# Mutating a nanobody against a cupin domain-containing protein

The target, a cupin domain-containing protein from Actinomycetota: MSKYTILNLGDVENVAPKFQMPEGMDVRFPRRDLGCTLGGVGVEKLPPGVRQPFGHTHSRQEEIYVIAEGSGRIKLDDEVHELRPWDILRIGPGVMRNLEAGSDGITVIAFGAPLGEENDGEIVPGWWTD

The starting nanobody, numbered sequentially along the chain: QVQLQESGGGLVQPGGSLRLSCAASGRTFSMGTYSWFRQAPGKEREFVATAVFFLGKLFYADSVQGRFTVSRDNAKNTVYLQMNSLKPEDTAVYYCAIYLLDSSFDYSEYWGQGTQVTVSS

The predicted pose of the binder on its target:
């Protein structure tokens, strides 16, 4: 049992290929490698112009997104917002969200709590159309 | 927890057909990526096909393109691999695998035990 864990994101598996995500996407879930028990963290990189191929929502979990690099847009329910580096977003339960990278790509660090015993998420493929 | 059970393997002559089934138990919904792999004796396991139903996409290895088809029956929670125009080089143990996204910043990976397909005159 460890009181803390330190690791480099580069040592965490990119799982995007396992899910056949658009080419160039990078998705990493260090939550388990870190030994998190109360909340989780993921890091997602979208190459220029790439939109996540689905929207998703949580019934219990609150998420915080930090825009670490690049630019893009996010659709939150029926509104679209521009994103730039170091924007910080809180996304409450029930809000559908879908991210799209701008011309320079985007890197998002996502945190969420609480972790559920059951899957509290819902995914809607192709949700964001324009 | 998901458990996978393959069936439908067997002995078949060249040019014949088989349909493999991968029955999943537990809660496996549209959030999964369903894949078929195969391994011949003395060779590395190789990709055969993947179905990403929530994206509406199917992918096939070049060696099976046009001969193999993946489909599903949601009511039975079962994925199928229809194998037509079978050749001796298709002889292998066939495995199904599922990758499931987890809303808790994780994913899960499940594998079946495999089913033998033998294509021989």
């Amino acid at each position: 049992m460890s009181k803390y864990t330190i690791l480099n994101l580069g040592d965490v598996e990119n799982v995007a290929p396992k899910f056949q995500m658009p080419e160039g996407m990078d998705v990493r879930f260090p939550r388990r490698d870190l030994g998190c028990t109360l909340g989780g963290v993921g890091v997602e990189k979208l190459p220029p112009g790439v939109r996540q191929p689905f929207g998703h929502t949580h019934s219990r979990q609150e998420e915080i997104y930090v825009i670490a690099e690049g630019s893009g847009r996010i659709k939150l329910d029926d509104e679209v917002h521009e994103l730039r580096p170091w924007d910080i977003l809180r996304i409450g339960p029930g809000v559908m969200r879908n991210l799209e990278a701008g011309s320079d790509g985007i890197t998002v660090i996502a945190f969420g709590a609480p972790l559920g015993e059951e899957n509290d998420g819902e995914i809607v493929p192709g949700w964001w159309t324009d | 927890q998901v458990q996978l059970q393959e069936s439908g393997g067997g002995l078949v002559q060249p040019g014949g057909s088989l349909r493999l089934s991968c029955a999943a138990s537990g809660r496996t919904f549209s959030m999964g990526t369903y894949s078929w792999f195969r391994q011949a004796p003395g060779k590395e396991r190789e990709f055969v096909a993947t179905a990403v139903f929530f994206l509406g996409k199917l992918f096939y290895a070049d060696s099976v393109q046009g001969r193999f088809t993946v489909s599903r029956d949601n009511a039975k929670n079962t994925v199928y691999l229809q194998m037509n125009s079978l050749k001796p080089e298709d002889t292998a143990v066939y495995y199904c695998a599922i990758y499931l996204l987890d809303s808790s910043f994780d994913y899960s990976e499940y594998w079946g035990q495999g089913t033998q397909v033998t294509v021989s005159s």

All structures and binding outcomes here are computer predictions, not measurements.

## Round 1: Leu101Pro/Phe105Trp/Asp106Asn

Q: In the binder's CDR3, Leu101 touches target Phe19 and Phe29, Phe105 lies against target strand residues including Gly40, Gly42 and Gly112, and Asp106 forms a salt bridge with target Arg32. What happens when all three change?

A: The modelled interface deteriorates, so the starting design remains the template for further mutations. Trp105 adds target Phe29 and a hydrogen bond to Gln61, but Pro101 loses Phe29 and neutral Asn106 cannot form the salt bridge. These losses may outweigh the gains.

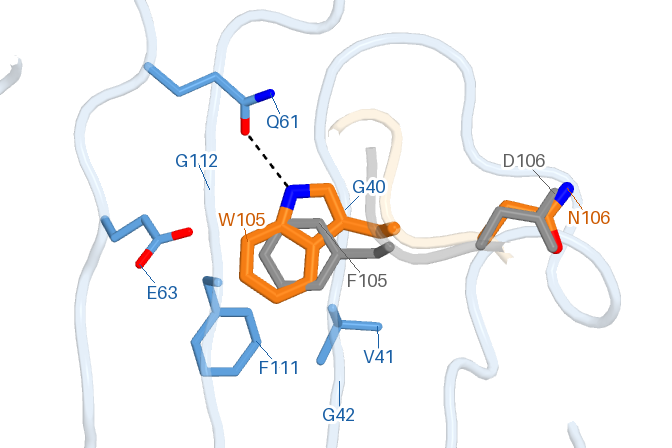
Phe105Trp and Asp106Asn with target Gly40, Gln61 and Gly112; old side chains are gray, new ones orange and target residues blue. The close-ups each come from a single predicted structure, whose polar contacts are dashed; the text goes by what most predictions agree on, which may be fewer bonds.

## Round 2: Ser104Asp

Q: CDR3 Ser104 hydrogen-bonds through its backbone to target Arg31. How does aspartate compare?

A: Predicted affinity is higher, and Ser104Asp enters the template. Asp104 rests against target Leu115 and hydrogen-bonds to the backbone of Gly116. Its carboxylate, longer than serine's side chain, probably offers this loop a better acceptor.

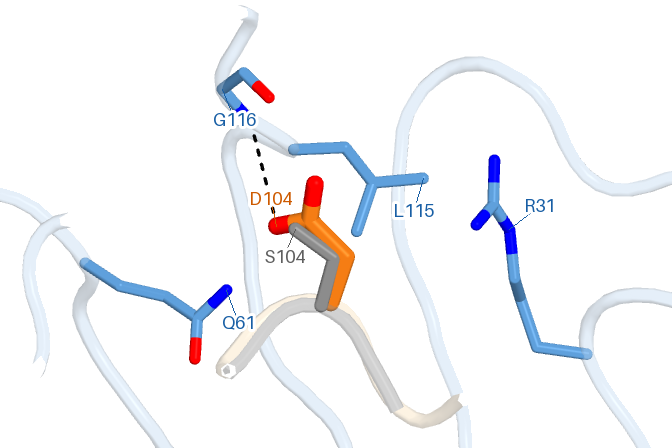
Ser104Asp with target Arg31, Leu115 and Gly116.

## Round 3: Met31Ile

Q: Met31 in CDR1 sits against target Phe54 and Ile123. What does a branched side chain do here?

A: Predicted affinity is about the same, and the template stays. Ile31 keeps both partners, suggesting that either hydrophobic residue serves this patch.

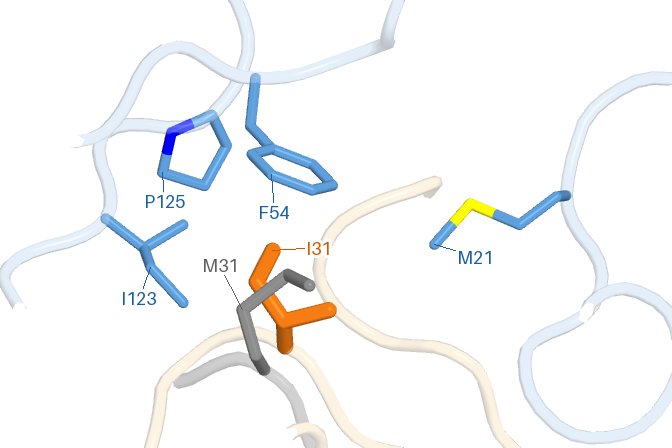
Met31Ile with target Phe54 and Ile123.

## Round 4: Leu100Gln

Q: CDR3 Leu100 only grazes target Phe19. What follows from making it polar?

A: The modelled interface holds steady, and the template keeps leucine. Gln100 merely brushes target Phe19 and Asn119, so this side chain probably contributes little.

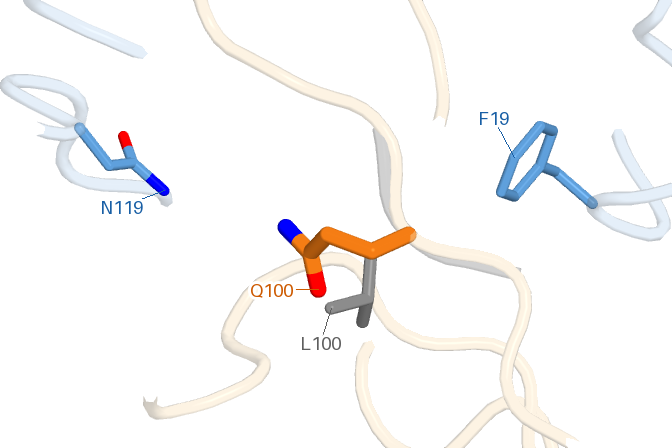
Leu100Gln with target Phe19 and Asn119.

## Round 5: Phe29Tyr/Phe59Met/Phe105Trp

Q: The binder's Phe29 (CDR1) touches target Asn119, Phe59 (CDR2) touches Gln20, and Phe105 covers the glycine-rich strands. What comes of replacing these rings?

A: Predicted affinity hardly moves, leaving the template as it is. Trp105 again reaches target Phe29 and Gln61, while Tyr29 has no lasting contact and Met59 only skims Gln20. Gains and losses may cancel.

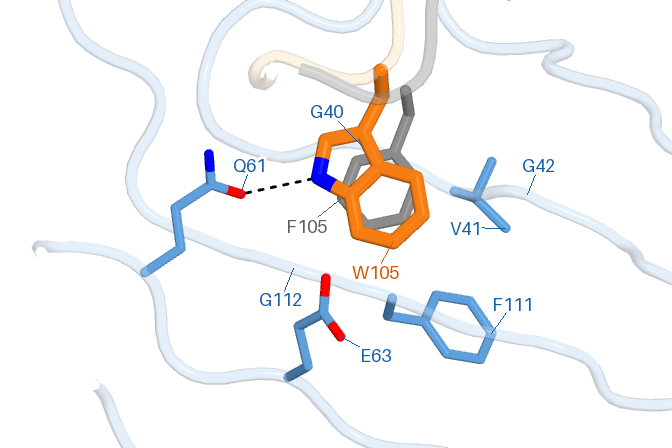
Phe105Trp with target Gly40, Gly42, Gln61 and Gly112.

## Round 6: Thr50Asn/Tyr99Ser/Leu100Tyr

Q: CDR2 Thr50 lightly touches target Gln20, CDR3 Tyr99 leans on Lys18 and Phe19, and Leu100 grazes Phe19. How does this combination fare?

A: Predicted affinity is lower, and the mutations are dropped. Asn50 gains a hydrogen bond to target Gln20 and Tyr100 stays peripheral, but Ser99 no longer packs against Lys18. Losing the ring against that helix is a plausible cause, though it is not tested alone.

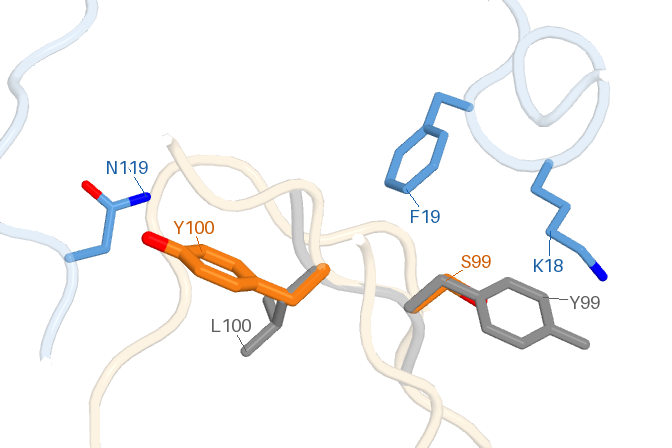
Tyr99Ser and Leu100Tyr with target Lys18, Phe19 and Asn119.

## Round 7: Tyr99Lys/Leu100Ser/Phe105Asp

Q: Tyr99 meets target Lys18 and Phe19, Leu100 skirts Phe19, and Phe105 spans the strands beside Glu63. What if all three become charged or polar?

A: The modelled interface deteriorates sharply, and the template stands. No reliable binding arrangement emerges, so contacts cannot explain the result. Chemically, Lys99 near target Lys18 and Asp105 near Glu63 would each swap an aromatic contact for repulsion.

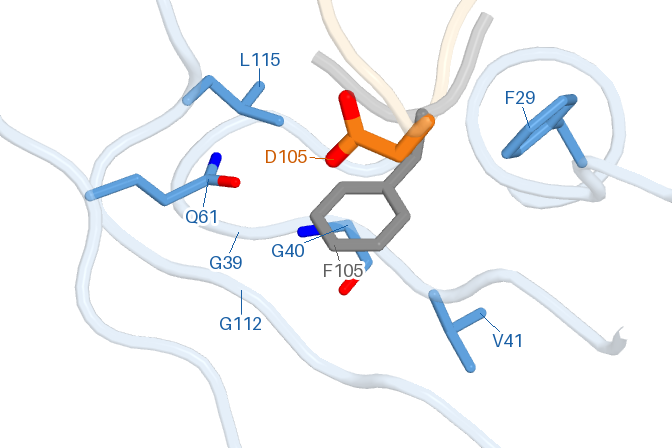
Phe105Asp with target Gly40, Val41, Gln61 and Gly112.

## Round 8: Val52Ile/Leu100Pro/Asp102Gly

Q: CDR2 Val52 touches target Gln20, while in CDR3 Leu100 grazes Phe19 and Asp102 has no regular partner. What is the effect of mutating them together?

A: Predicted affinity is far lower, and nothing carries forward. The model cannot place this binder with confidence. Proline restricts a backbone and glycine loosens it, so CDR3 may change shape, although Ile52 could also be responsible.

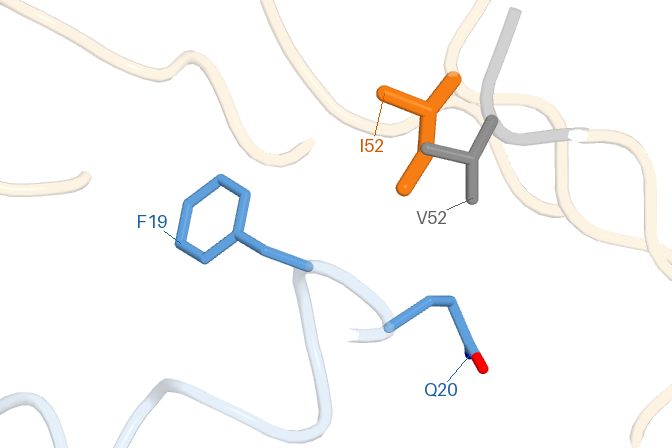
Val52Ile with target Phe19 and Gln20.

## Round 9: Phe105Asp

Q: Phe105 contacts target Arg31, Glu63, Gly40 to Gly42 and Ala110 to Gly112. What does aspartate do on its own?

A: The modelled interface deteriorates severely, so the template retains phenylalanine. Asp105 hydrogen-bonds to target Gln61 but packs only against Gly40 and Val41, with its charge close to Glu63. Binder Asp104 also loses Leu115 and Gly116. The target's glycines probably leave room that a large ring fills and a small acid cannot.

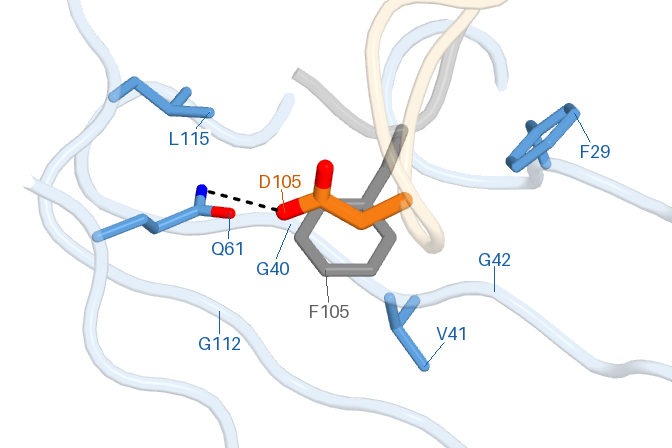
Phe105Asp with target Gly40, Val41 and Gln61.

## Round 10: Thr33Ala/Leu101Ile/Phe105Trp

Q: CDR1 Thr33 hydrogen-bonds to the backbone of target Lys18, Leu101 touches target Phe19 and Phe29, and Phe105 occupies the strand surface. How do these replacements work together?

A: The modelled interface improves, and all three join the template. Ala33 trades the hydrogen bond for packing against target Phe19, Ile101 keeps both rings, and Trp105 adds target Phe29 and Gln61. Better hydrophobic packing may be the reason. Tryptophan cannot take the credit alone, since it also features in rounds 1 and 5.

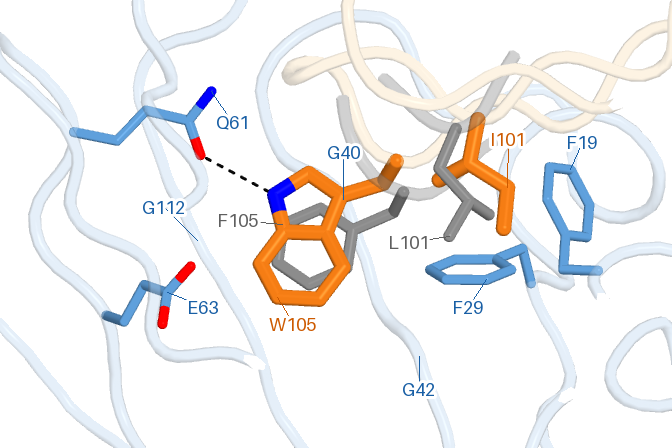
Phe105Trp and Leu101Ile with target Phe19, Phe29, Gln61 and Gly112.

## Round 11: Phe54Glu/Leu55Arg/Asp104Asn

Q: In CDR2, the binder's Phe54 touches target Phe19, Phe54 and Ile123, and Leu55 touches Pro53. Asp104 contacts target Arg31, Gln61, Leu115 and Gly116. What happens when their charges change?

A: Predicted affinity is much lower; the template is unchanged. Glu54 gives up its predecessor's partners and packs only against target Pro125. Arg55 gains contacts, including target Met21 and the Gln20 backbone, and Asn104 loses only Gln61. The likeliest cost is replacing a ring with a charge on a hydrophobic patch.

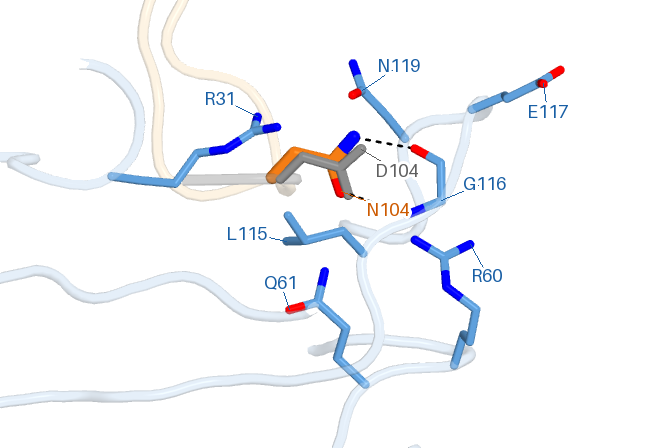
Asp104Asn with target Arg31, Gln61, Leu115 and Gly116.

## Round 12: Ile101Val/Ser103Thr/Tyr107Leu

Q: Within CDR3, Ile101 meets target Phe19 and Phe29, Ser103 contacts Gln61 and Asp120, and Tyr107 lies on Val15 and Phe19 while hydrogen-bonding to Lys18. How do valine, threonine and leucine compare?

A: The modelled interface deteriorates greatly, and the template stays. Most contacts survive, although Leu107 cannot hydrogen-bond to target Lys18 and the binder's Phe54 loses the target's Phe54. Smaller side chains at 101 and 107 may pack less fully, but the contacts do not explain so large a drop.

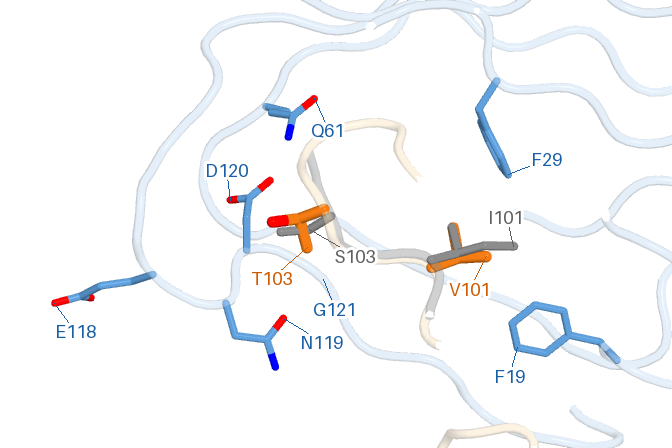
Ser103Thr and Ile101Val with target Phe19, Phe29, Gln61 and Asp120.

## Round 13: Phe59Trp/Ser103Thr/Glu109Arg

Q: Phe59 touches target Gln20, Ser103 contacts Gln61 and Asp120, and CDR3 Glu109 forms a salt bridge with Lys18 while sitting near Glu13. What do larger side chains and a reversed charge bring?

A: Predicted affinity is far lower, so none is kept. Trp59 still touches target Gln20, Thr103 moves to His58 and Gly121, and Arg109 puts a positive charge beside Lys18. Repulsion in place of a salt bridge probably hurts, though Thr103, shared with round 12, is also suspect.

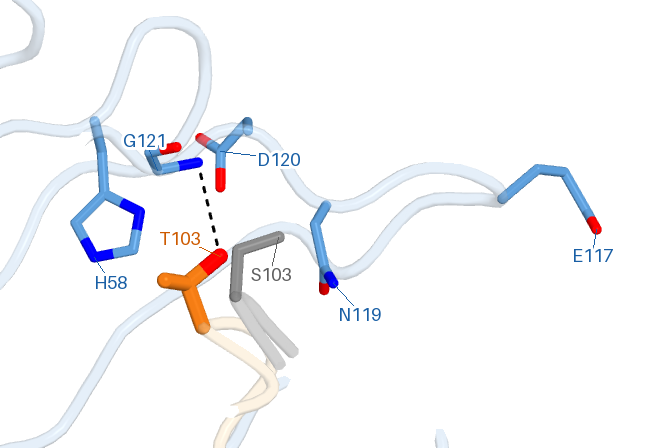
Ser103Thr with target His58, Asp120 and Gly121.

## Round 14: Met31Ile/Gly32Ser/Asp102Tyr

Q: In CDR1, Met31 touches target Phe54 and Ile123 and Gly32 grazes Phe19, while CDR3 Asp102 lacks a steady partner. What does this set do?

A: Predicted affinity is higher, making this the new template. Ile31 and Ser32 keep the earlier contacts, while Tyr102 packs against target Asn119. Binder Arg27 now engages target Gly116, Glu117 and Asn119. Since Met31Ile alone is neutral in round 3, the gain plausibly involves the other mutations, perhaps by replacing an acid near this acidic target loop.

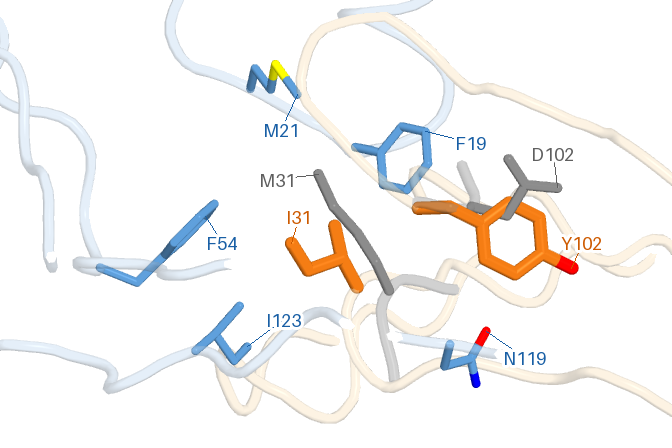
Met31Ile and Asp102Tyr with target Phe54, Asn119 and Ile123.

## Round 15: Asp106Gly

Q: Asp106 now forms its salt bridge with target Arg31. What if the side chain is removed?

A: The modelled interface deteriorates, and the template keeps aspartate. Gly106 makes no steady contact, the binder shifts, and its Arg27 loses target Gly116, Glu117 and Asn119. The charge pair probably helps position the binder, consistent with round 1, though glycine's flexibility may also matter.

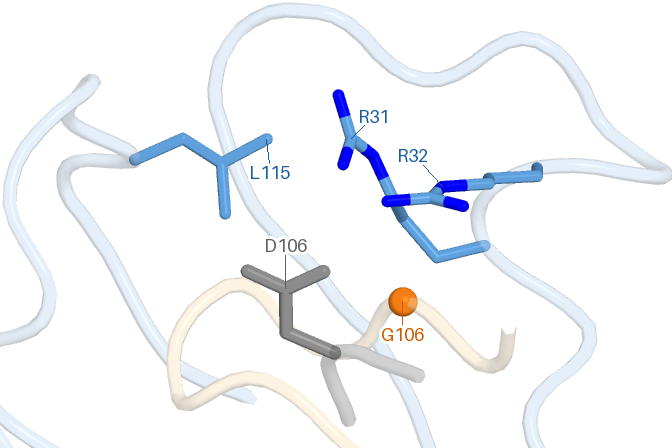
Asp106Gly with target Arg31 and Arg32.

## What the target wants from a binder

The best design, from round 14, carries Met31Ile/Gly32Ser/Thr33Ala/Leu101Ile/Asp102Tyr/Ser104Asp/Phe105Trp. Its modelled interface is confident, and its predicted affinity is far higher than at the start.

Final sequence: QVQLQESGGGLVQPGGSLRLSCAASGRTFSISAYSWFRQAPGKEREFVATAVFFLGKLFYADSVQGRFTVSRDNAKNTVYLQMNSLKPEDTAVYYCAIYLIYSDWDYSEYWGQGTQVTVSS

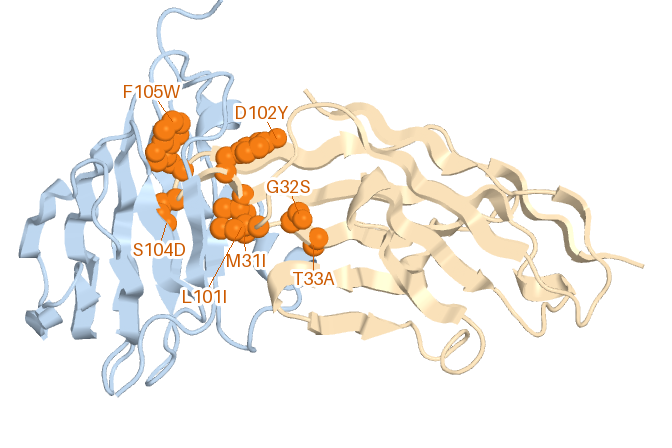
The whole final complex, with the target pale blue, the binder pale orange and side chains that differ from the start as orange spheres.

The predictions favor a large aromatic at binder position 105, over the target's glycine-rich strands, flanked by aspartates. Asp106 pairs with target Arg31. Asp104 helps as a single mutation, although it finally hydrogen-bonds to target His56 and Tyr65, near the like charges of Glu44 and Glu63, so its role is less settled.

Around the target's Lys18 and Phe19, they favor tyrosines at binder positions 99 and 107, hydrophobic Ile101 and acidic Glu109. Target Phe54 and Ile123 suit an aromatic at binder position 54 and methionine or isoleucine at 31. Binder Arg27 and Tyr102 engage the target loop around Asn119. Much of this rests on combined mutations.

The clearest things to avoid are aspartate at 105 and glycine at 106. With less certainty, the predictions also disfavor charge at 54, positive residues facing target Lys18, threonine at 103 and proline at 100 or 101.